# Tuning a minibinder against a nucleotidyltransferase domain-containing protein

The target was a nucleotidyltransferase domain-containing protein from Candidatus Gottesmanbacteria bacterium.

Target sequence: MLQKIDIDKKVKNKVLNFAKLLEKSGIKADKIILYGSHVKGKAADYSDIDLCVVSSLFARNSDYYFKKIWHLAAEIDTSLEPIPFTQQELVDKYSTLSYEIRKYGVRII

Starting binder sequence: SVKEMIEELRKMLEEENPNVKEAIKKHQEIARKMDSEHDNGEIDFEEAEEQDSELFDLLLKIKKLKKEEEAQ

All structures were predicted, and all binding changes came from a computational assessment of those structures, not from measurement.

## 1. Lys66→Met

The first mutant, Lys66→Met in binder helix 3, was predicted to bind more weakly than the starting design. The lysine had formed a hydrogen bond with target Thr78. Methionine has no comparable donor group, which may explain the loss, but the mutant could not be placed reliably on the target, so its contacts were unknown. The starting design remained the reference, meaning the best design so far and the parent of the next mutant.

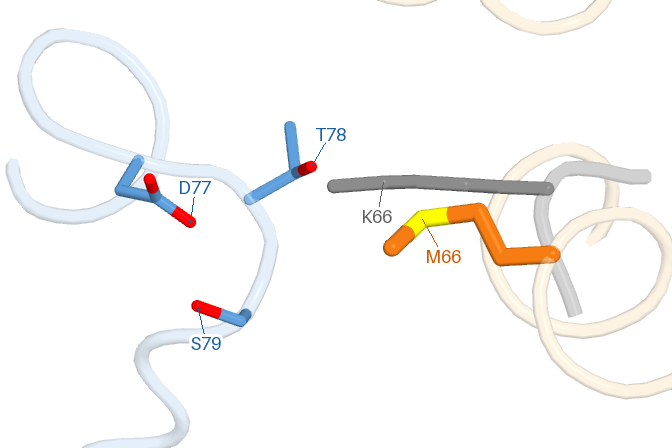
Binder Lys66→Met, with the old side chain in gray, the new one in orange, and target Asp77, Thr78 and Ser79 in blue. These views use one predicted model apiece and draw its polar contacts as dashes; some don't hold up in repeat predictions, and the text doesn't count them.

## 2. Lys66→Arg

At the same position, Lys66→Arg performed about as well as the reference in silico. Arginine kept the hydrogen bond to target Thr78 and also bonded to its backbone, lay against target Ser79 and formed a salt bridge with target Asp48. A richer network did not amount to a predicted gain, and the replacement was not kept.

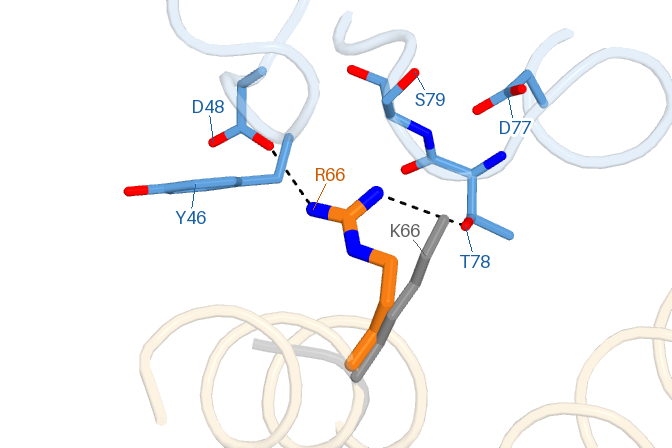
Binder Lys66→Arg with target Tyr46, Asp48, Asp77, Thr78 and Ser79.

## 3. Lys63→Gln

The helix 3 replacement Lys63→Gln underperformed in silico and was dropped. The lysine had rested against target Trp70 and Glu81, paired its charge with Glu81 and donated a hydrogen bond to the target's Thr78 backbone. Shorter and neutral, glutamine cannot form that salt bridge. This was a plausible cause, though the mutant gave no dependable model of the complex in which to check it.

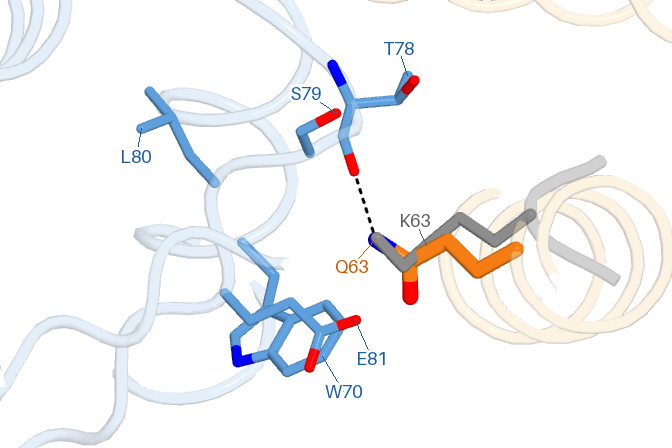
Binder Lys63→Gln with target Trp70, Thr78, Ser79, Leu80 and Glu81.

## 4. Lys67→Arg

Predicted binding hardly moved with Lys67→Arg, near the end of helix 3. Both side chains formed salt bridges with target Asp48 and Glu81, so this acidic patch appeared to accept either form of positive charge. The reference kept its lysine.

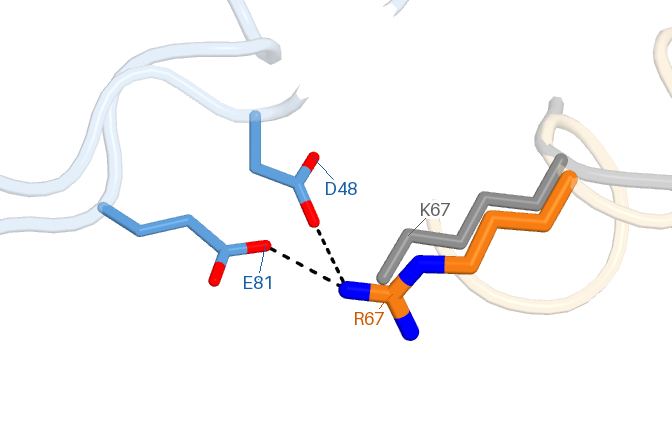
Binder Lys67→Arg with target Asp48 and Glu81.

## 5. Leu60→Gln

Leu60→Gln, in helix 3, roughly matched the reference in silico and was not adopted. Leucine had sat against target Trp70, whereas the polar glutamine only grazed it. This particular contact seemed dispensable, perhaps because binder Phe56, Leu59 and Lys63 also covered the tryptophan.

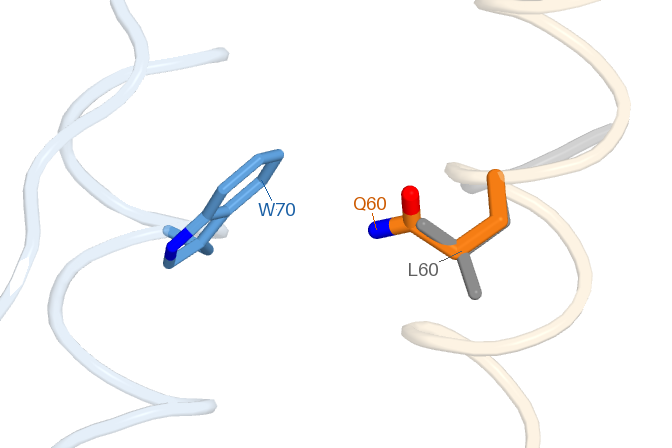
Binder Leu60→Gln beside target Trp70.

## 6. Gln28→Arg

With Gln28→Arg in helix 2, the mutant was predicted to bind more tightly. Glutamine had hydrogen-bonded to the backbone of target Ala74 and leaned on target Glu75. Arginine kept only the Glu75 contact, while binder Leu59 gained packing against target His71.

A positive charge near the acidic Glu75 may have helped, although no salt bridge appeared from this position. The mutant became the reference.

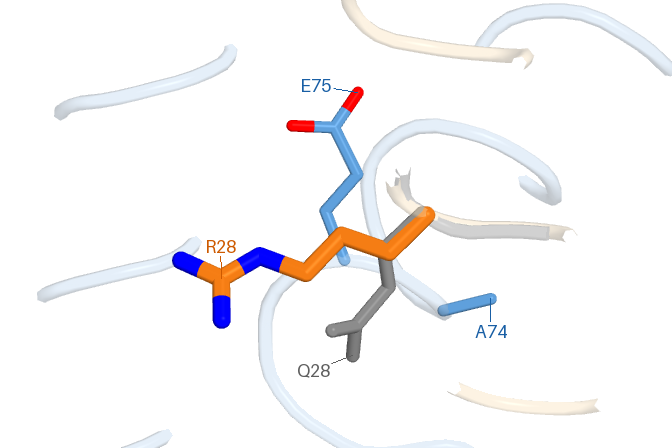
Binder Gln28→Arg with target Ala74 and Glu75.

## 7. Asp52→Ser

Asp52→Ser, in helix 3, outperformed the reference in silico by a large margin. Aspartate had pressed against target His71 and hydrogen-bonded to it through the binder's backbone. Serine kept the backbone bond and exchanged the packing for a side-chain hydrogen bond to His71. A small, neutral hydroxyl probably suited this spot better than a carboxylate, which is costly to shield from water.

The gain came despite losses elsewhere: binder Ala31 eased away from target Glu75, binder Asp35 lost its salt bridge to target Lys68, and the backbone of binder Phe56 no longer bonded to target His71. The new reference carried both Arg28 and Ser52.

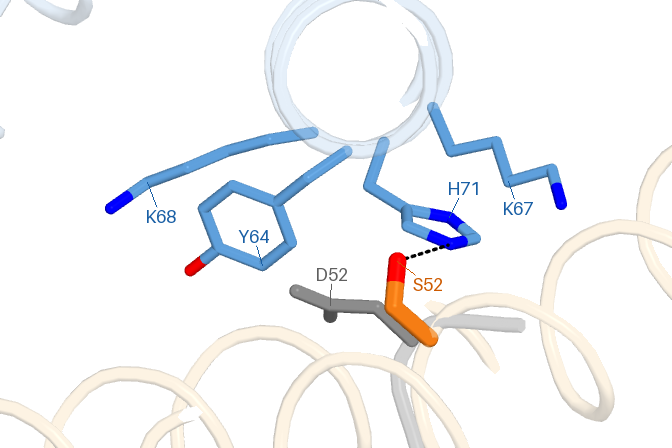
Binder Asp52→Ser with target Tyr64, Lys67, Lys68 and His71.

## 8. His27→Tyr

In helix 2, His27→Tyr left predicted binding about the same and was not retained. Like histidine, tyrosine both touched and hydrogen-bonded to target His71, and its larger ring also reached target Ala74. Among other shifts, binder Asp35 regained its salt bridge to target Lys68, while binder Phe45 lost contact with target Asn61. The gains and losses may have cancelled.

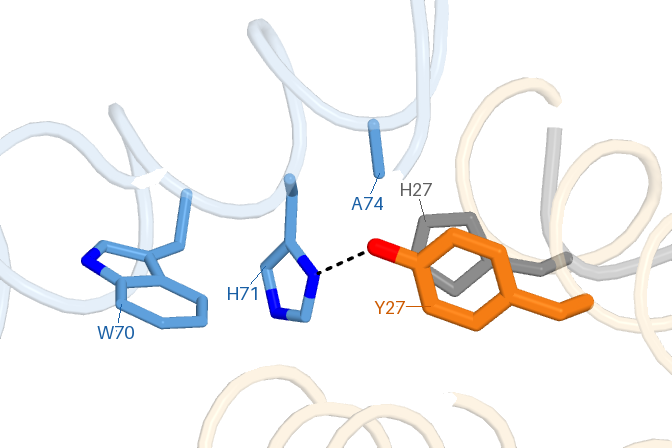
Binder His27→Tyr with target Trp70, His71 and Ala74.

## 9. Ala31→Val

The helix 2 mutant Ala31→Val came out level with the reference in silico. Alanine had only brushed target His71 and Glu75. The bulkier valine settled against His71, but the hydrogen bond from binder Lys66 to target Thr78 disappeared. Filling this space brought no evident net benefit, and alanine stayed.

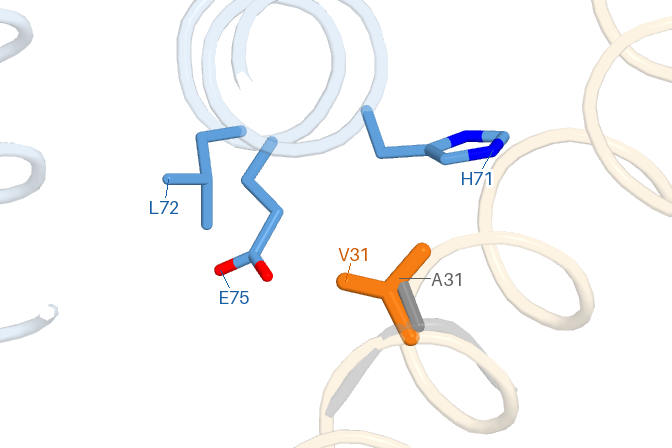
Binder Ala31→Val with target His71, Leu72 and Glu75.

## 10. Glu46→Ala

Glu46→Ala, early in helix 3, made no clear difference to predicted binding and was set aside. Neither residue had a lasting contact with the target, which probably explained the tolerance. Elsewhere, binder Asp35 paired with target Lys68 and binder Leu59 met target His71, while binder Lys66 lost its bond to target Thr78.

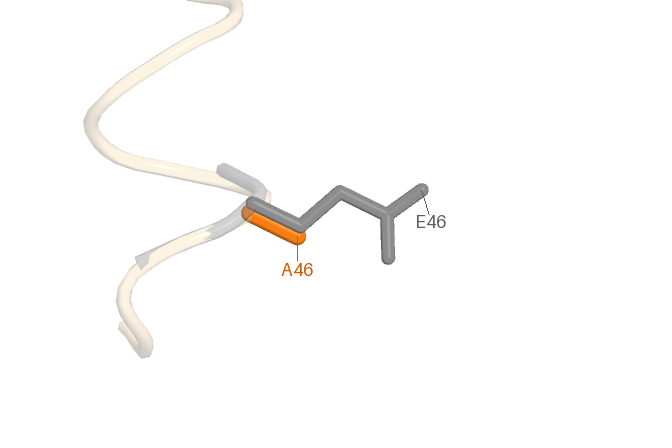
Binder Glu46→Ala, with no target residue near enough to be drawn.

## 11. Lys63→Arg

The mutant carrying Lys63→Arg in helix 3 was predicted to bind about as tightly as the reference, which stayed unchanged. Arginine preserved the contacts with target Trp70, Glu81 and the Thr78 backbone, and added packing against Thr78 and a salt bridge to target Asp48. Meanwhile, binder Leu60 slipped off Trp70 and binder Lys66 lost its hydrogen bond.

Since glutamine had underperformed at this position, a long, positively charged side chain seemed to be what mattered.

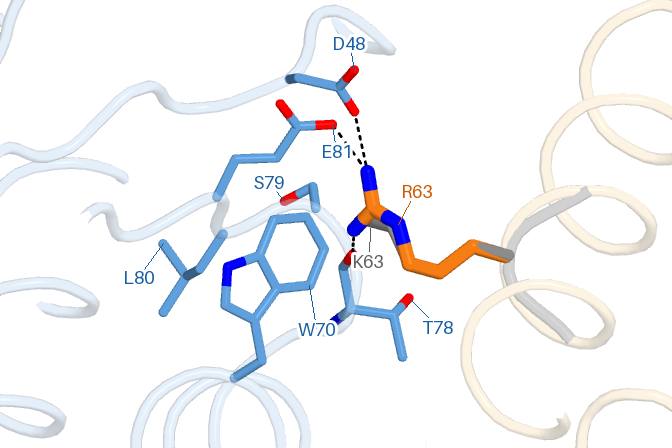
Binder Lys63→Arg with target Asp48, Trp70, Thr78, Ser79, Leu80 and Glu81.

## 12. Ile30→Ala

Ile30→Ala, in helix 2, was predicted to bind far more weakly and was discarded. Neither side chain engaged the target consistently, so direct contacts did not explain the result. Elsewhere, binder Glu49 came away from target Tyr64 and binder Leu55 from target His71, although binder Arg32 gained packing on target Glu75 and binder Asp35 paired with target Lys68.

One possibility was that isoleucine braced the binder's helices, and that trimming it disturbed the surface they presented.

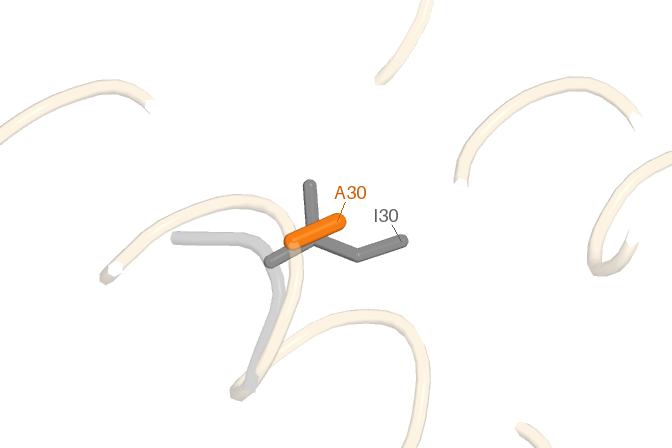
Binder Ile30→Ala, with no target residue close enough to show.

## 13. Glu70→Leu

Near the binder's C terminus, Glu70→Leu performed much like the reference in silico. Glutamate had scarcely reached target Tyr46, whereas leucine lay against it. Binder Leu59 also picked up target His71, and binder Lys66 let go of target Thr78. Extra hydrophobic contact at this edge apparently added little, and the replacement was not kept.

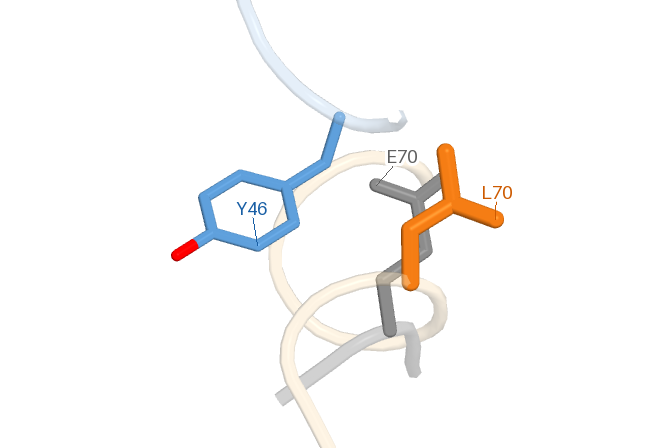
Binder Glu70→Leu beside target Tyr46.

## 14. Arg28→Lys

Predicted binding held steady with Arg28→Lys in helix 2. Lysine rested against target Glu75 as arginine had. This fitted the idea that the earlier gain over glutamine came from positive charge more than from arginine's particular shape. Arginine remained in the reference.

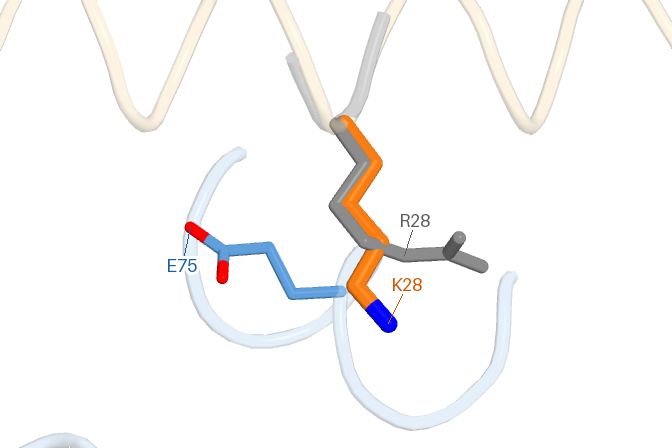
Binder Arg28→Lys beside target Glu75.

## 15. Ala48→Leu

Ala48→Leu, in helix 3, neither outperformed nor underperformed in silico, and was not carried forward. Leucine packed against target Tyr64, which alanine had merely skimmed. Binder Asp35 traded its proximity to target Glu75 for a salt bridge with target Lys68, and binder Lys66 lost its hydrogen bond. Again, added hydrophobic bulk gave no net predicted advantage.

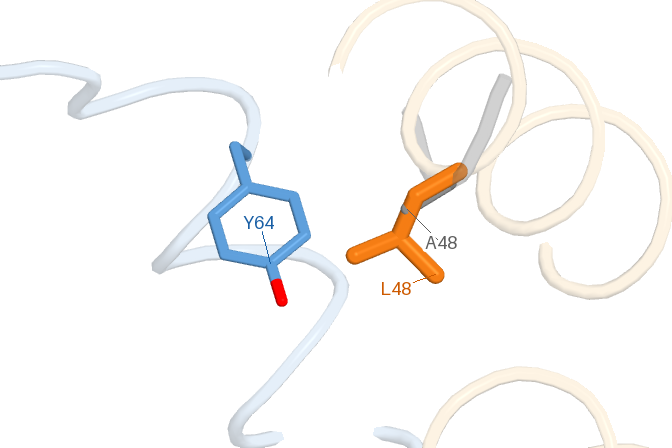
Binder Ala48→Leu beside target Tyr64.

## 16. Glu49→Asp

The helix 3 replacement Glu49→Asp had little effect on predicted binding. The shorter acid still touched target Tyr64 and gained a salt bridge to target Lys67, but it also sat near the negative charge of target Asp63. Attraction and repulsion may have offset each other, and glutamate was retained.

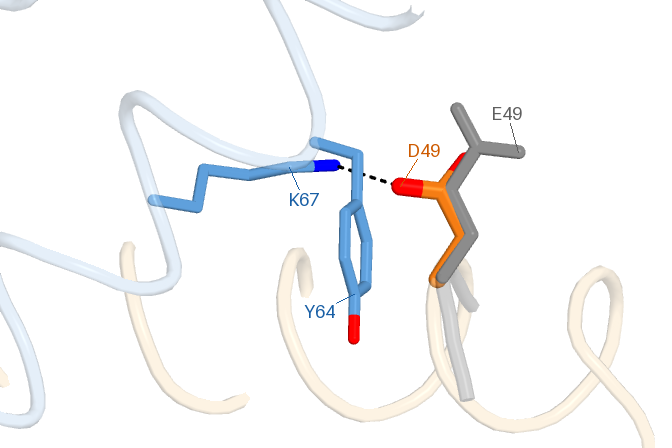
Binder Glu49→Asp with target Tyr64 and Lys67.

## 17. Ile24→Leu

Ile24→Leu, in helix 2, was on a par with the reference in silico and was not adopted. Both isomers lay against target Thr78, suggesting that their branching mattered little. Binder Lys66 switched from hydrogen bonding to packing with that threonine, and binder Asp35 no longer sat close to target Glu75.

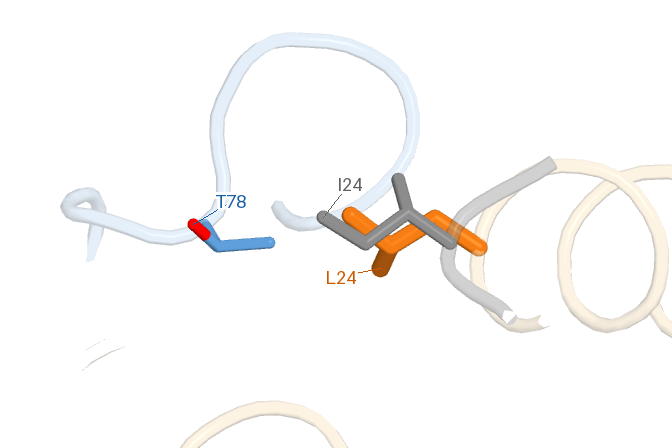
Binder Ile24→Leu beside target Thr78.

## 18. Lys11→Arg

In helix 1, Lys11→Arg left predicted binding essentially unchanged. Neither side chain made a persistent contact with the target, and the charge was conserved, so there was little to alter at the interface. The reference stood.

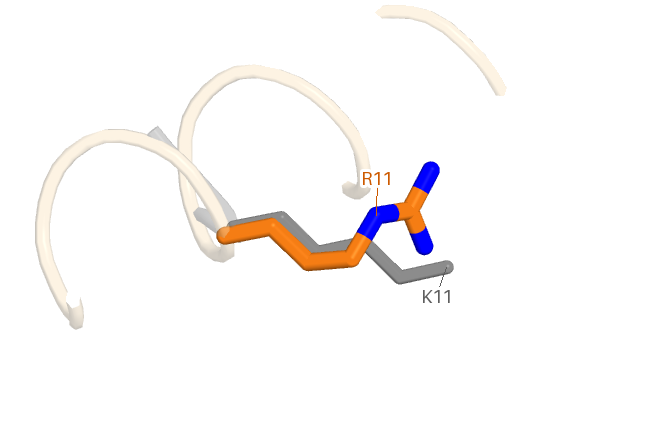
Binder Lys11→Arg, with no target residue within drawing range.

## 19. Lys66→Gln

With Lys66→Gln in helix 3, the mutant was predicted to bind about as well as the reference, and lysine stayed. Glutamine maintained the hydrogen bond to target Thr78 without carrying a charge.

Alongside the methionine and arginine mutants of the starting design, this suggested a preference for a polar side chain. The bond itself was probably not the whole explanation, since several other mutants lost it with no predicted penalty.

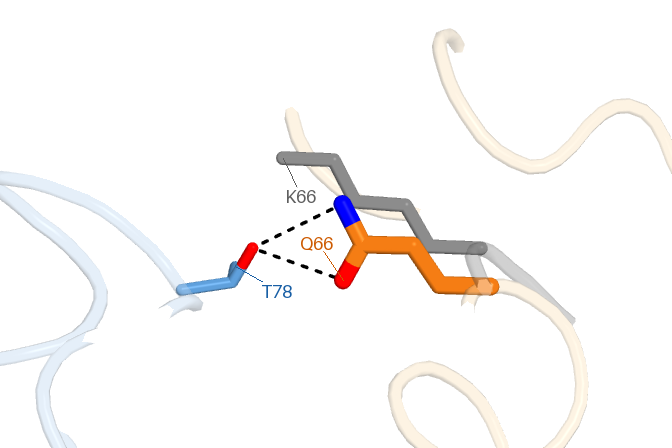
Binder Lys66→Gln beside target Thr78.

## The final design and what the target favored

The best design was mutant 7, which combined Gln28→Arg with Asp52→Ser. It was predicted to bind far more tightly than the starting design, and its interface was modelled with confidence.

Final binder sequence: SVKEMIEELRKMLEEENPNVKEAIKKHREIARKMDSEHDNGEIDFEEAEEQSSELFDLLLKIKKLKKEEEAQ

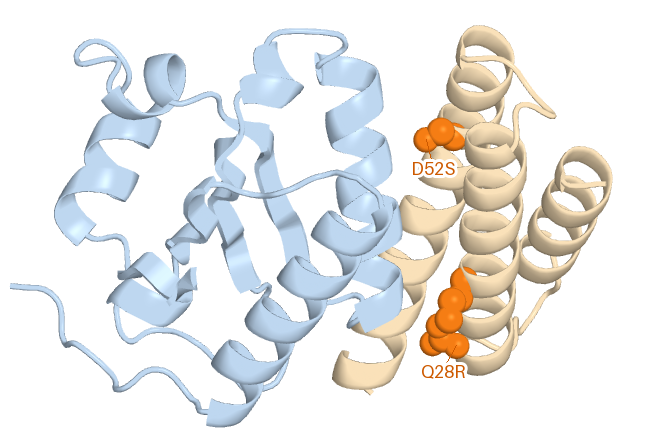
The whole final complex, with the target in pale blue, the binder in pale orange, and the side chains from Gln28→Arg and Asp52→Ser as orange spheres.

The predictions favored an interface carried by binder helices 2 and 3. Hydrophobic Leu55, Phe56 and Leu59 of the binder covered the target helix around Trp70 and His71, though none was tested by replacement. Beside them, target His71 was best served by a small, neutral hydrogen-bonding side chain, serine, at binder position 52, with either histidine or tyrosine at position 27.

Opposite the target's acidic residues, the predictions favored positive charge. Lysine or arginine served at binder position 28 near target Glu75, and at binder positions 63 and 67 near target Glu81 and Asp48. Binder position 66 suited a polar donor facing target Thr78, whether lysine, arginine or glutamine.

The replacements to avoid in the binder were methionine at 66, glutamine at 63 and, above all, alanine in place of Ile30, even though that residue had no steady hold on the target. Added hydrophobic contact at binder positions 31, 48 and 70 was tolerated but brought no predicted gain.